Replacements in an antibody Fv against a DUF5678 domain-containing protein

The target is a DUF5678 domain-containing protein from uncultured Desulfobacterium sp.

Target sequence: MAEQATEVQKARERLLENRKWVDANIEDIQKQYKDKWLLVHDKKIIESGAMPAEVKAKIEKKFVDETLLIYVPNIIAKPM

Starting Fv, numbered sequentially along each chain: VH: QVQLVQSGAEVKKPGASVKLSCKASGFTFNIYNMSWVRQAPGQGLEWMGEIFPKFSAPNYAQKFQGRVTITADTSTSTAYMELSSLRSEDTAVYYCARPMPRGKVVYIVQGFGPFDSWGQGTLVTVSS VL: DIQMTQSPSSLSASVGDKVTITCHASQGIDKYLAWYQQKPGKAPKPLIYAASKLQSGVPSRFSGGGSGADYTLTISSLQPEDFATYYCQQYLFAPLTFGQGTKVEIK

All structures and outcomes here are computed rather than measured, and real binding may differ.

1. The VH F52M/VL Y32H variant shows unchanged predicted binding relative to the starting design. In CDR-H2, VH Phe52 lies against target Trp37 and Tyr71, whereas methionine reaches only Trp37. In CDR-L1, VL Tyr32 rests on target Arg19 and hydrogen-bonds to Asp23, and histidine keeps neither interaction. The contacts do not explain why these losses are tolerated. The starting design is retained.

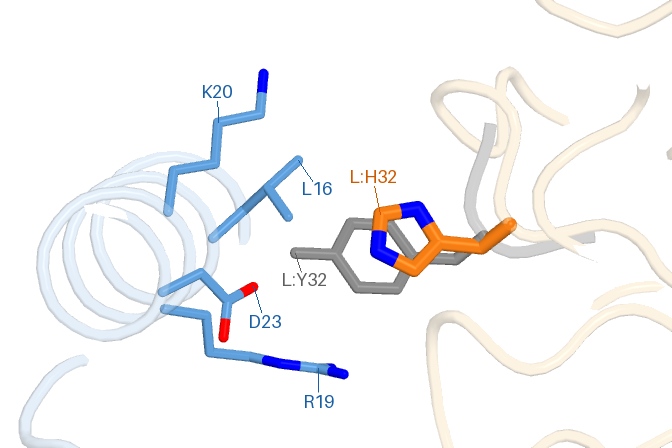
VL Y32H near target Leu16, Arg19, Lys20 and Asp23, with the old side chain in gray, the new one in orange and target residues in blue. Only one of the repeated predictions is pictured each time, with dashes for its possible hydrogen bonds; the discussion ignores those that don't recur across predictions.

2. If the binder takes on VH F55Y, its engagement with the target is predicted to be impaired. VH Phe55 in CDR-H2 sits among target Trp37, Met51, Pro52 and Tyr71, and with tyrosine the complex cannot be modelled reliably. This largely nonpolar patch may accommodate an added hydroxyl poorly. Phenylalanine stays.

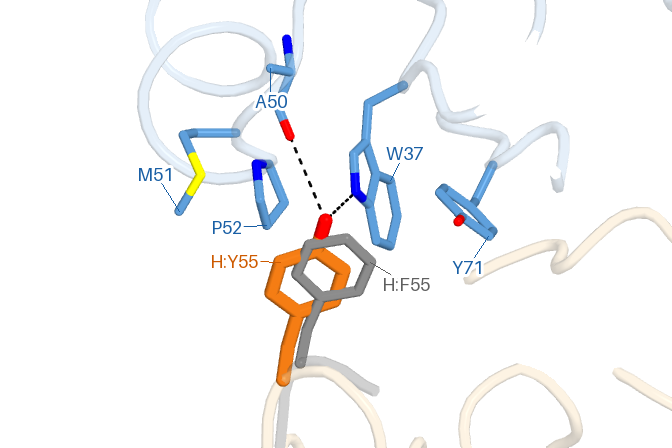
VH F55Y with target Trp37, Met51, Pro52 and Tyr71.

3. In this binder, VH F52E/Y107W reduces predicted binding. Glutamate puts a charge where VH Phe52 meets target Trp37 and Tyr71. Tryptophan enlarges VH Tyr107 of CDR-H3, which contacts target Val22, Ile26 and Ile70 and hydrogen-bonds to Asp23. Either replacement could be unfavorable, but the variant's placement is too uncertain to assign new contacts. Neither is kept.

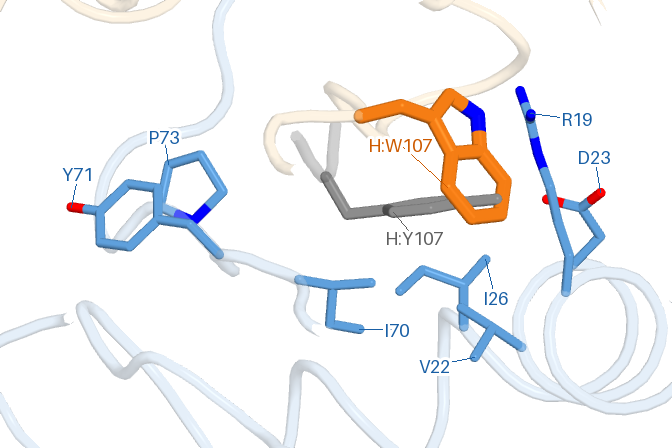
VH Y107W laid onto the earlier design's pose, near target Val22, Asp23, Ile26 and Ile70.

4. For binding to the target, VH F52M/A57L is predicted to be beneficial. VH Met52 keeps the phenylalanine's contact with target Tyr71 but gives up Trp37. Also in CDR-H2, VH Ala57 has no stable partner, whereas leucine reaches target Trp37 and Pro52. The added nonpolar coverage plausibly accounts for the gain, although neither replacement is tested alone. Both are carried forward in the best design so far.

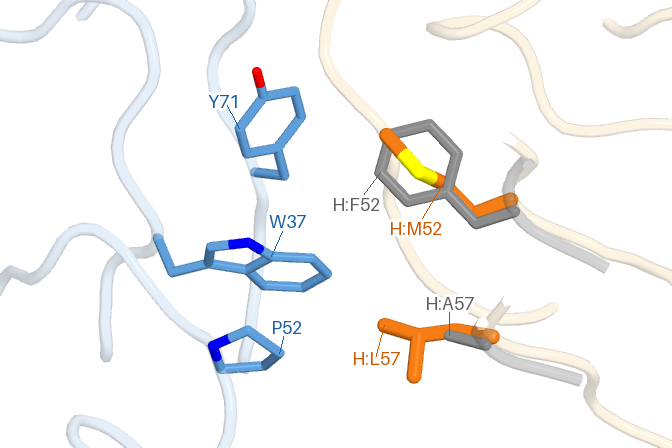
VH F52M/A57L with target Trp37, Pro52 and Tyr71.

5. The complex with the binder bearing VH V109R/VL L92V is expected to be about as tight as with the best design so far. VH Val109 in CDR-H3 contacts target Arg19, while arginine lies along target Leu69 and hydrogen-bonds to the Val64 backbone. In CDR-L3, VL Val92 keeps the leucine's contact with target Leu16 and adds a backbone hydrogen bond to Arg19. The binder shifts, and VH Val106 pairs its backbone with that of target Tyr71. The rearrangement brings no evident advantage, and the variant is set aside.

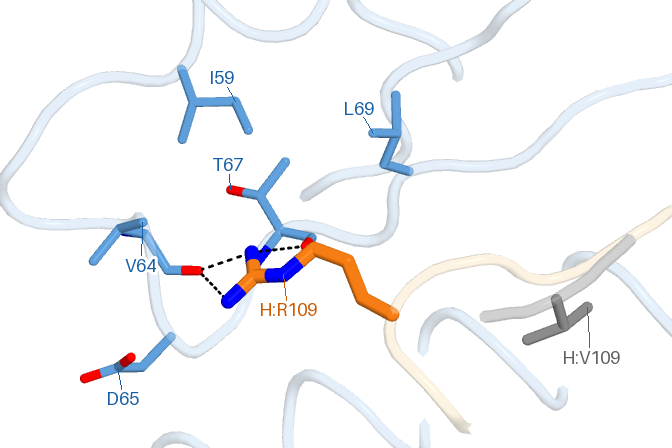
VH V109R near target Val64, Asp65, Thr67 and Leu69, with the old binder laid onto the new pose.

6. The VL Y91W/F93E variant shows essentially unchanged binding in the prediction. In CDR-L3, the backbone of VL Tyr91 hydrogen-bonds to target Arg19, which tryptophan only grazes. VL Phe93 lies against target Arg12 and Leu15, and glutamate trades this for a salt bridge with Arg12. The new charge pair may offset the losses. Neither replacement is adopted.

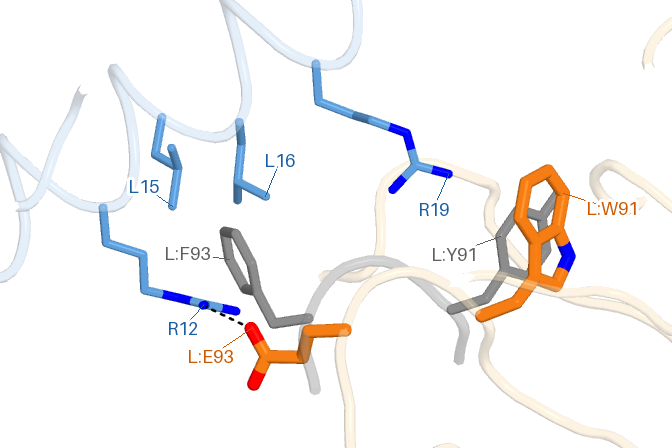
VL Y91W/F93E with target Arg12, Leu15, Leu16 and Arg19.

7. If the binder takes on VH Y107L/F112L, its engagement is expected to be preserved. Leucine loses the contacts of VH Tyr107 with target Val22 and Ile26, along with the hydrogen bond to Asp23. VH position 112, also in CDR-H3, makes no lasting target contact with either side chain. The contacts leave this tolerance unexplained, and the best design so far stands.

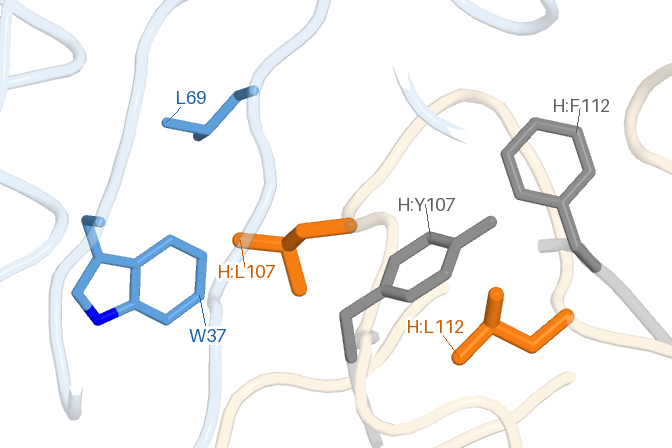
VH Y107L/F112L with target Trp37 and Leu69, the old binder superposed on the new pose.

8. In this binder, VH T28S/K54Q reduces computed binding. VH Thr28 in CDR-H1 touches target Ile75, and serine does not. In CDR-H2, glutamine keeps the hydrogen bond of VH Lys54 to target Tyr71 but cannot form its salt bridge with Asp35. VH Tyr32 also parts from target Ala77. The missing charge pair is a plausible cause, though the CDR-H1 losses may contribute. The variant is dropped.

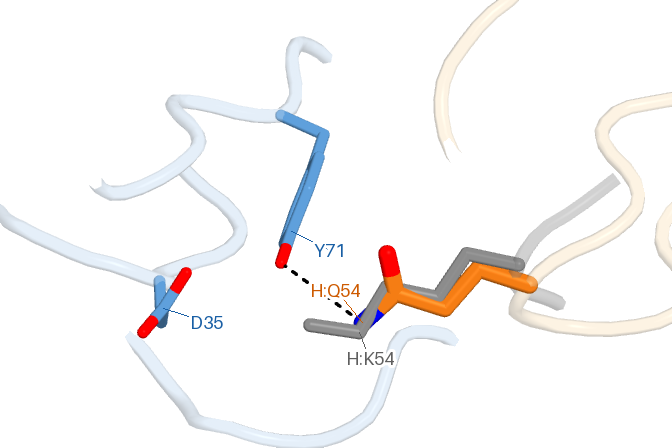
VH K54Q with target Asp35 and Tyr71.

9. For binding to the target, VH K54D is predicted to be strongly detrimental. The lysine that pairs with target Asp35 and hydrogen-bonds to Tyr71 gives way to a short acidic side chain, and no dependable binding mode emerges. Repulsion from target Asp35 probably compounds the loss of the salt bridge. Together with variant 8, this argues for a positive charge here, and VH Lys54 stays.

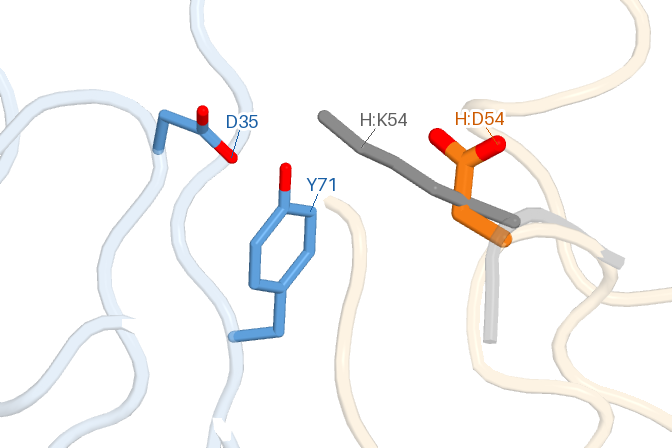
VH K54D laid onto the earlier design's pose, beside target Asp35 and Tyr71.

10. The complex with the binder bearing VH L57Q/G103D is predicted to be looser than with the best design so far. VH Gln57 keeps the leucine's contact with target Pro52 but loses Trp37. VH Gly103 in CDR-H3 skims target Ala77 and Pro79, while aspartate finds no stable partner. VH Lys104 and Val105 gain contacts, but VH Ile31 leaves target Pro73. Poorer coverage of target Trp37 or lost glycine flexibility could be responsible. Neither replacement is kept.

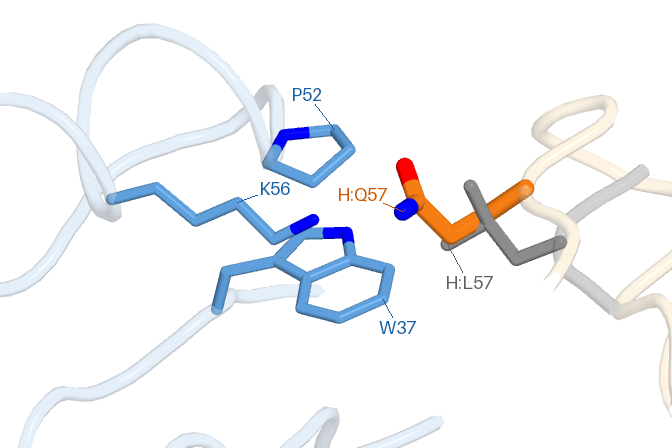
VH L57Q with target Trp37, Pro52 and Lys56.

11. The VL L92A variant shows improved predicted binding. VL Leu92 rests on target Leu16, whereas alanine only brushes Leu16 and Arg19. Elsewhere, VL Phe93 gains contact with target Leu16 and VH Tyr107 with target Ile70, although VL Asp30 approaches the like charge of target Glu17. The smaller side chain may let its neighbors settle against the helical surface. This variant becomes the best design so far.

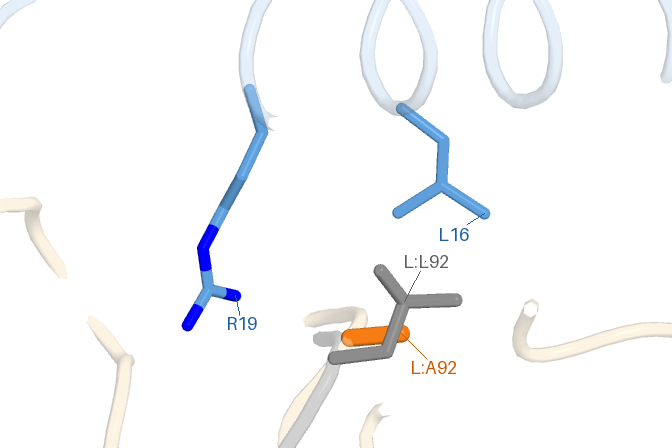
VL L92A with target Leu16 and Arg19.

12. If the binder takes on VH V105K/V109A, its modelled engagement is preserved. VH Val105 in CDR-H3 contacts target Ile26, Glu27 and Gln30, and lysine retains Ile26 and Glu27 without forming a salt bridge. VH Val109, now against target Leu68 and Ile70, becomes an alanine that scarcely reaches that strand. Gains such as a backbone hydrogen bond from VH Val106 to target Gln30 may compensate. The pair is not carried forward.

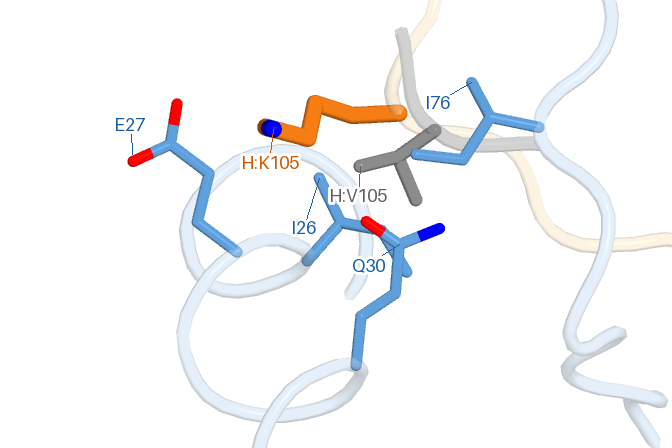
VH V105K with target Ile26, Glu27, Gln30 and Ile76.

13. In this binder, VH Y107V/VL A92L is predicted to reduce binding. Valine gives up the tyrosine's fit against target Val22, Ile26 and Ile70 and its hydrogen bond to Asp23, only grazing Ile70 and Tyr71. VL Leu92 returns to target Leu16, with a backbone hydrogen bond to Arg19, while VL Gln27 loses target Arg12 and VL Tyr32 loses target Lys20. Because A92L undoes the gain of variant 11, the decline cannot be assigned to Y107V alone. Both are discarded.

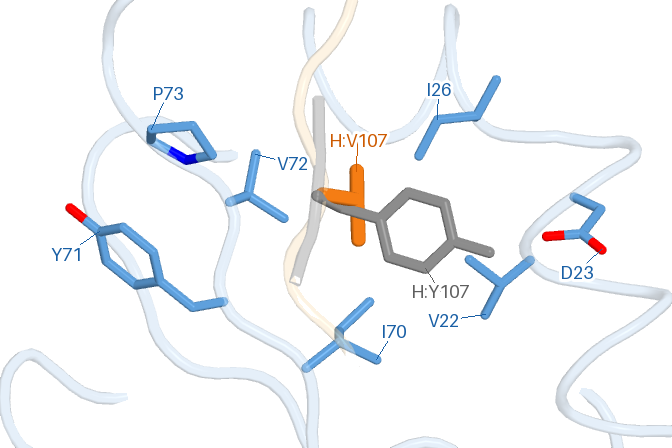
VH Y107V with target Val22, Asp23, Ile26, Ile70 and Tyr71.

14. For binding to the target, VH V109A alone is predicted to be neutral. The valine's contact with target Leu68 and Ile70 fades to a light touch, and VH Val106 leaves target Ala77. Meanwhile, VH Tyr107 settles against target Asp23 and VL Ala92 against target Leu16. The bulk of valine appears dispensable, but the replacement is not adopted at this step.

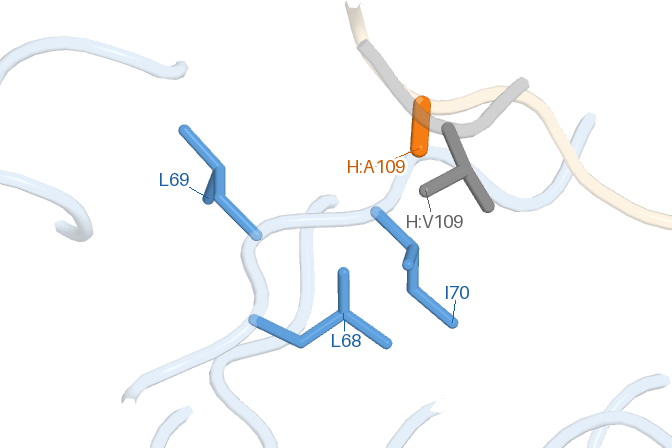
VH V109A with target Leu68, Leu69 and Ile70.

15. The complex with the binder bearing VH I108Y/V109A is predicted to be tighter than with the best design so far. VH Ile108 in CDR-H3 lies against target Tyr71, and their backbones share a hydrogen bond. Tyrosine preserves both interactions and also reaches target Trp37, while VH Ala109 again has little contact with the strand. VH Lys54 closes on target Tyr71, VH Leu57 leaves target Pro52, and VH Gln110 takes over from VL Tyr91 in a backbone hydrogen bond to target Arg19. Since V109A alone is neutral, the gain probably comes from the new ring joining the target's aromatic patch. Both replacements are carried forward.

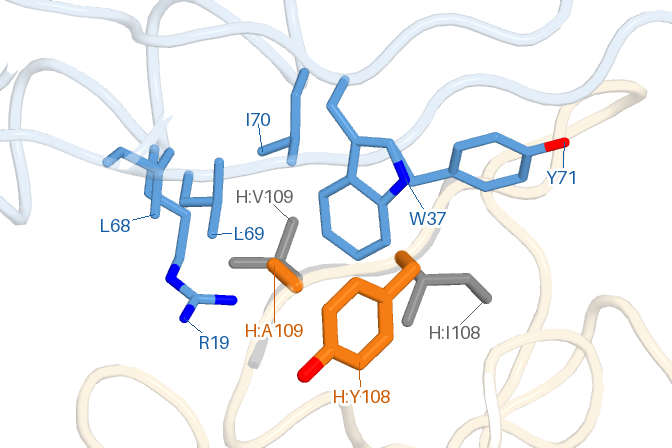
VH I108Y/V109A with target Arg19, Trp37 and Leu68 to Tyr71.

16. The VH V106I/Y107N variant shows reduced predicted binding. VH Val106 contacts target Ala77, whereas isoleucine meets Pro73. Asparagine loses the tyrosine's interactions with target Val22, Asp23 and Ile26 and hardly reaches Ile70. Despite some new contacts elsewhere, the backbone hydrogen bond between VH Tyr108 and target Tyr71 also disappears, suggesting that the pair unsettles CDR-H3. Neither replacement is kept.

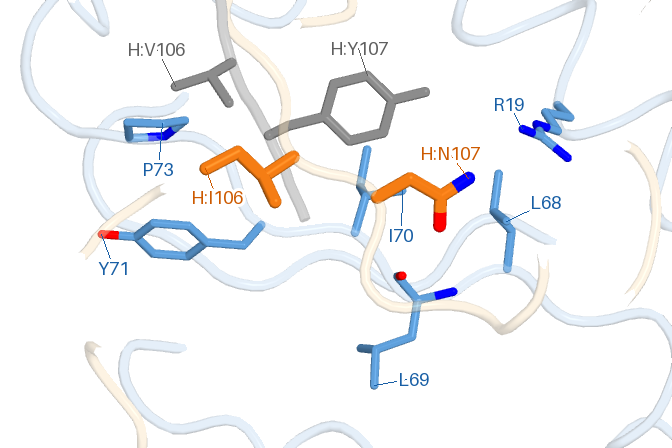
VH V106I/Y107N near target Ile70, Tyr71 and Pro73, with the old binder laid onto the new pose.

The best design overall is variant 15, which carries VH F52M/A57L/I108Y/V109A and VL L92A. Its predicted binding is far better than that of the starting design, and its interface is modelled with confidence.

Final sequence: VH: QVQLVQSGAEVKKPGASVKLSCKASGFTFNIYNMSWVRQAPGQGLEWMGEIMPKFSLPNYAQKFQGRVTITADTSTSTAYMELSSLRSEDTAVYYCARPMPRGKVVYYAQGFGPFDSWGQGTLVTVSS VL: DIQMTQSPSSLSASVGDKVTITCHASQGIDKYLAWYQQKPGKAPKPLIYAASKLQSGVPSRFSGGGSGADYTLTISSLQPEDFATYYCQQYAFAPLTFGQGTKVEIK

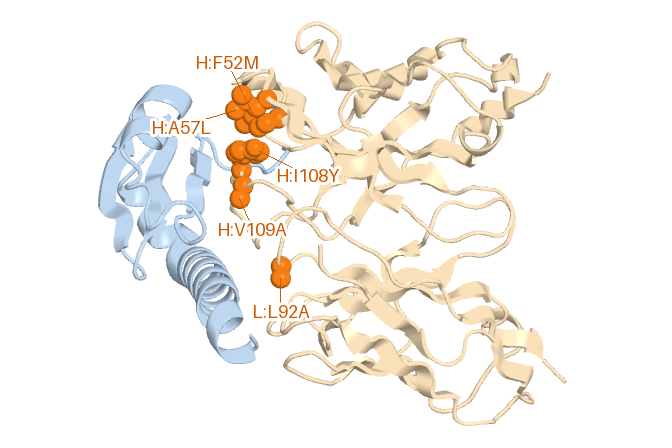
The final complex, with the target in pale blue, the binder in pale orange and side chains that differ from the start as orange spheres.

The predictions favor nonpolar and aromatic coverage of target Trp37 and Tyr71, supplied by VH Met52, Phe55, Leu57 and Tyr108, with the Tyr108 backbone bonded to the target strand. Beside this patch, they favor a positive side chain at VH 54, paired with target Asp35. On the helical surface, tyrosine at VH 107 spans target Val22, Asp23 and Ile26 and is the safest choice, although it is never replaced alone and one variant tolerates leucine. Near target Leu16 and Arg19, a small residue is preferred at VL 92, while VH 105 and VH 109 appear permissive.

The predictions disfavor an acidic residue at VH 54 most strongly, and also a hydroxyl on VH Phe55 and leucine at VL 92. Paired replacements suggest, less firmly, avoiding glutamate at VH 52, glutamine at VH 54 or VH 57, and tryptophan, valine or asparagine at VH 107.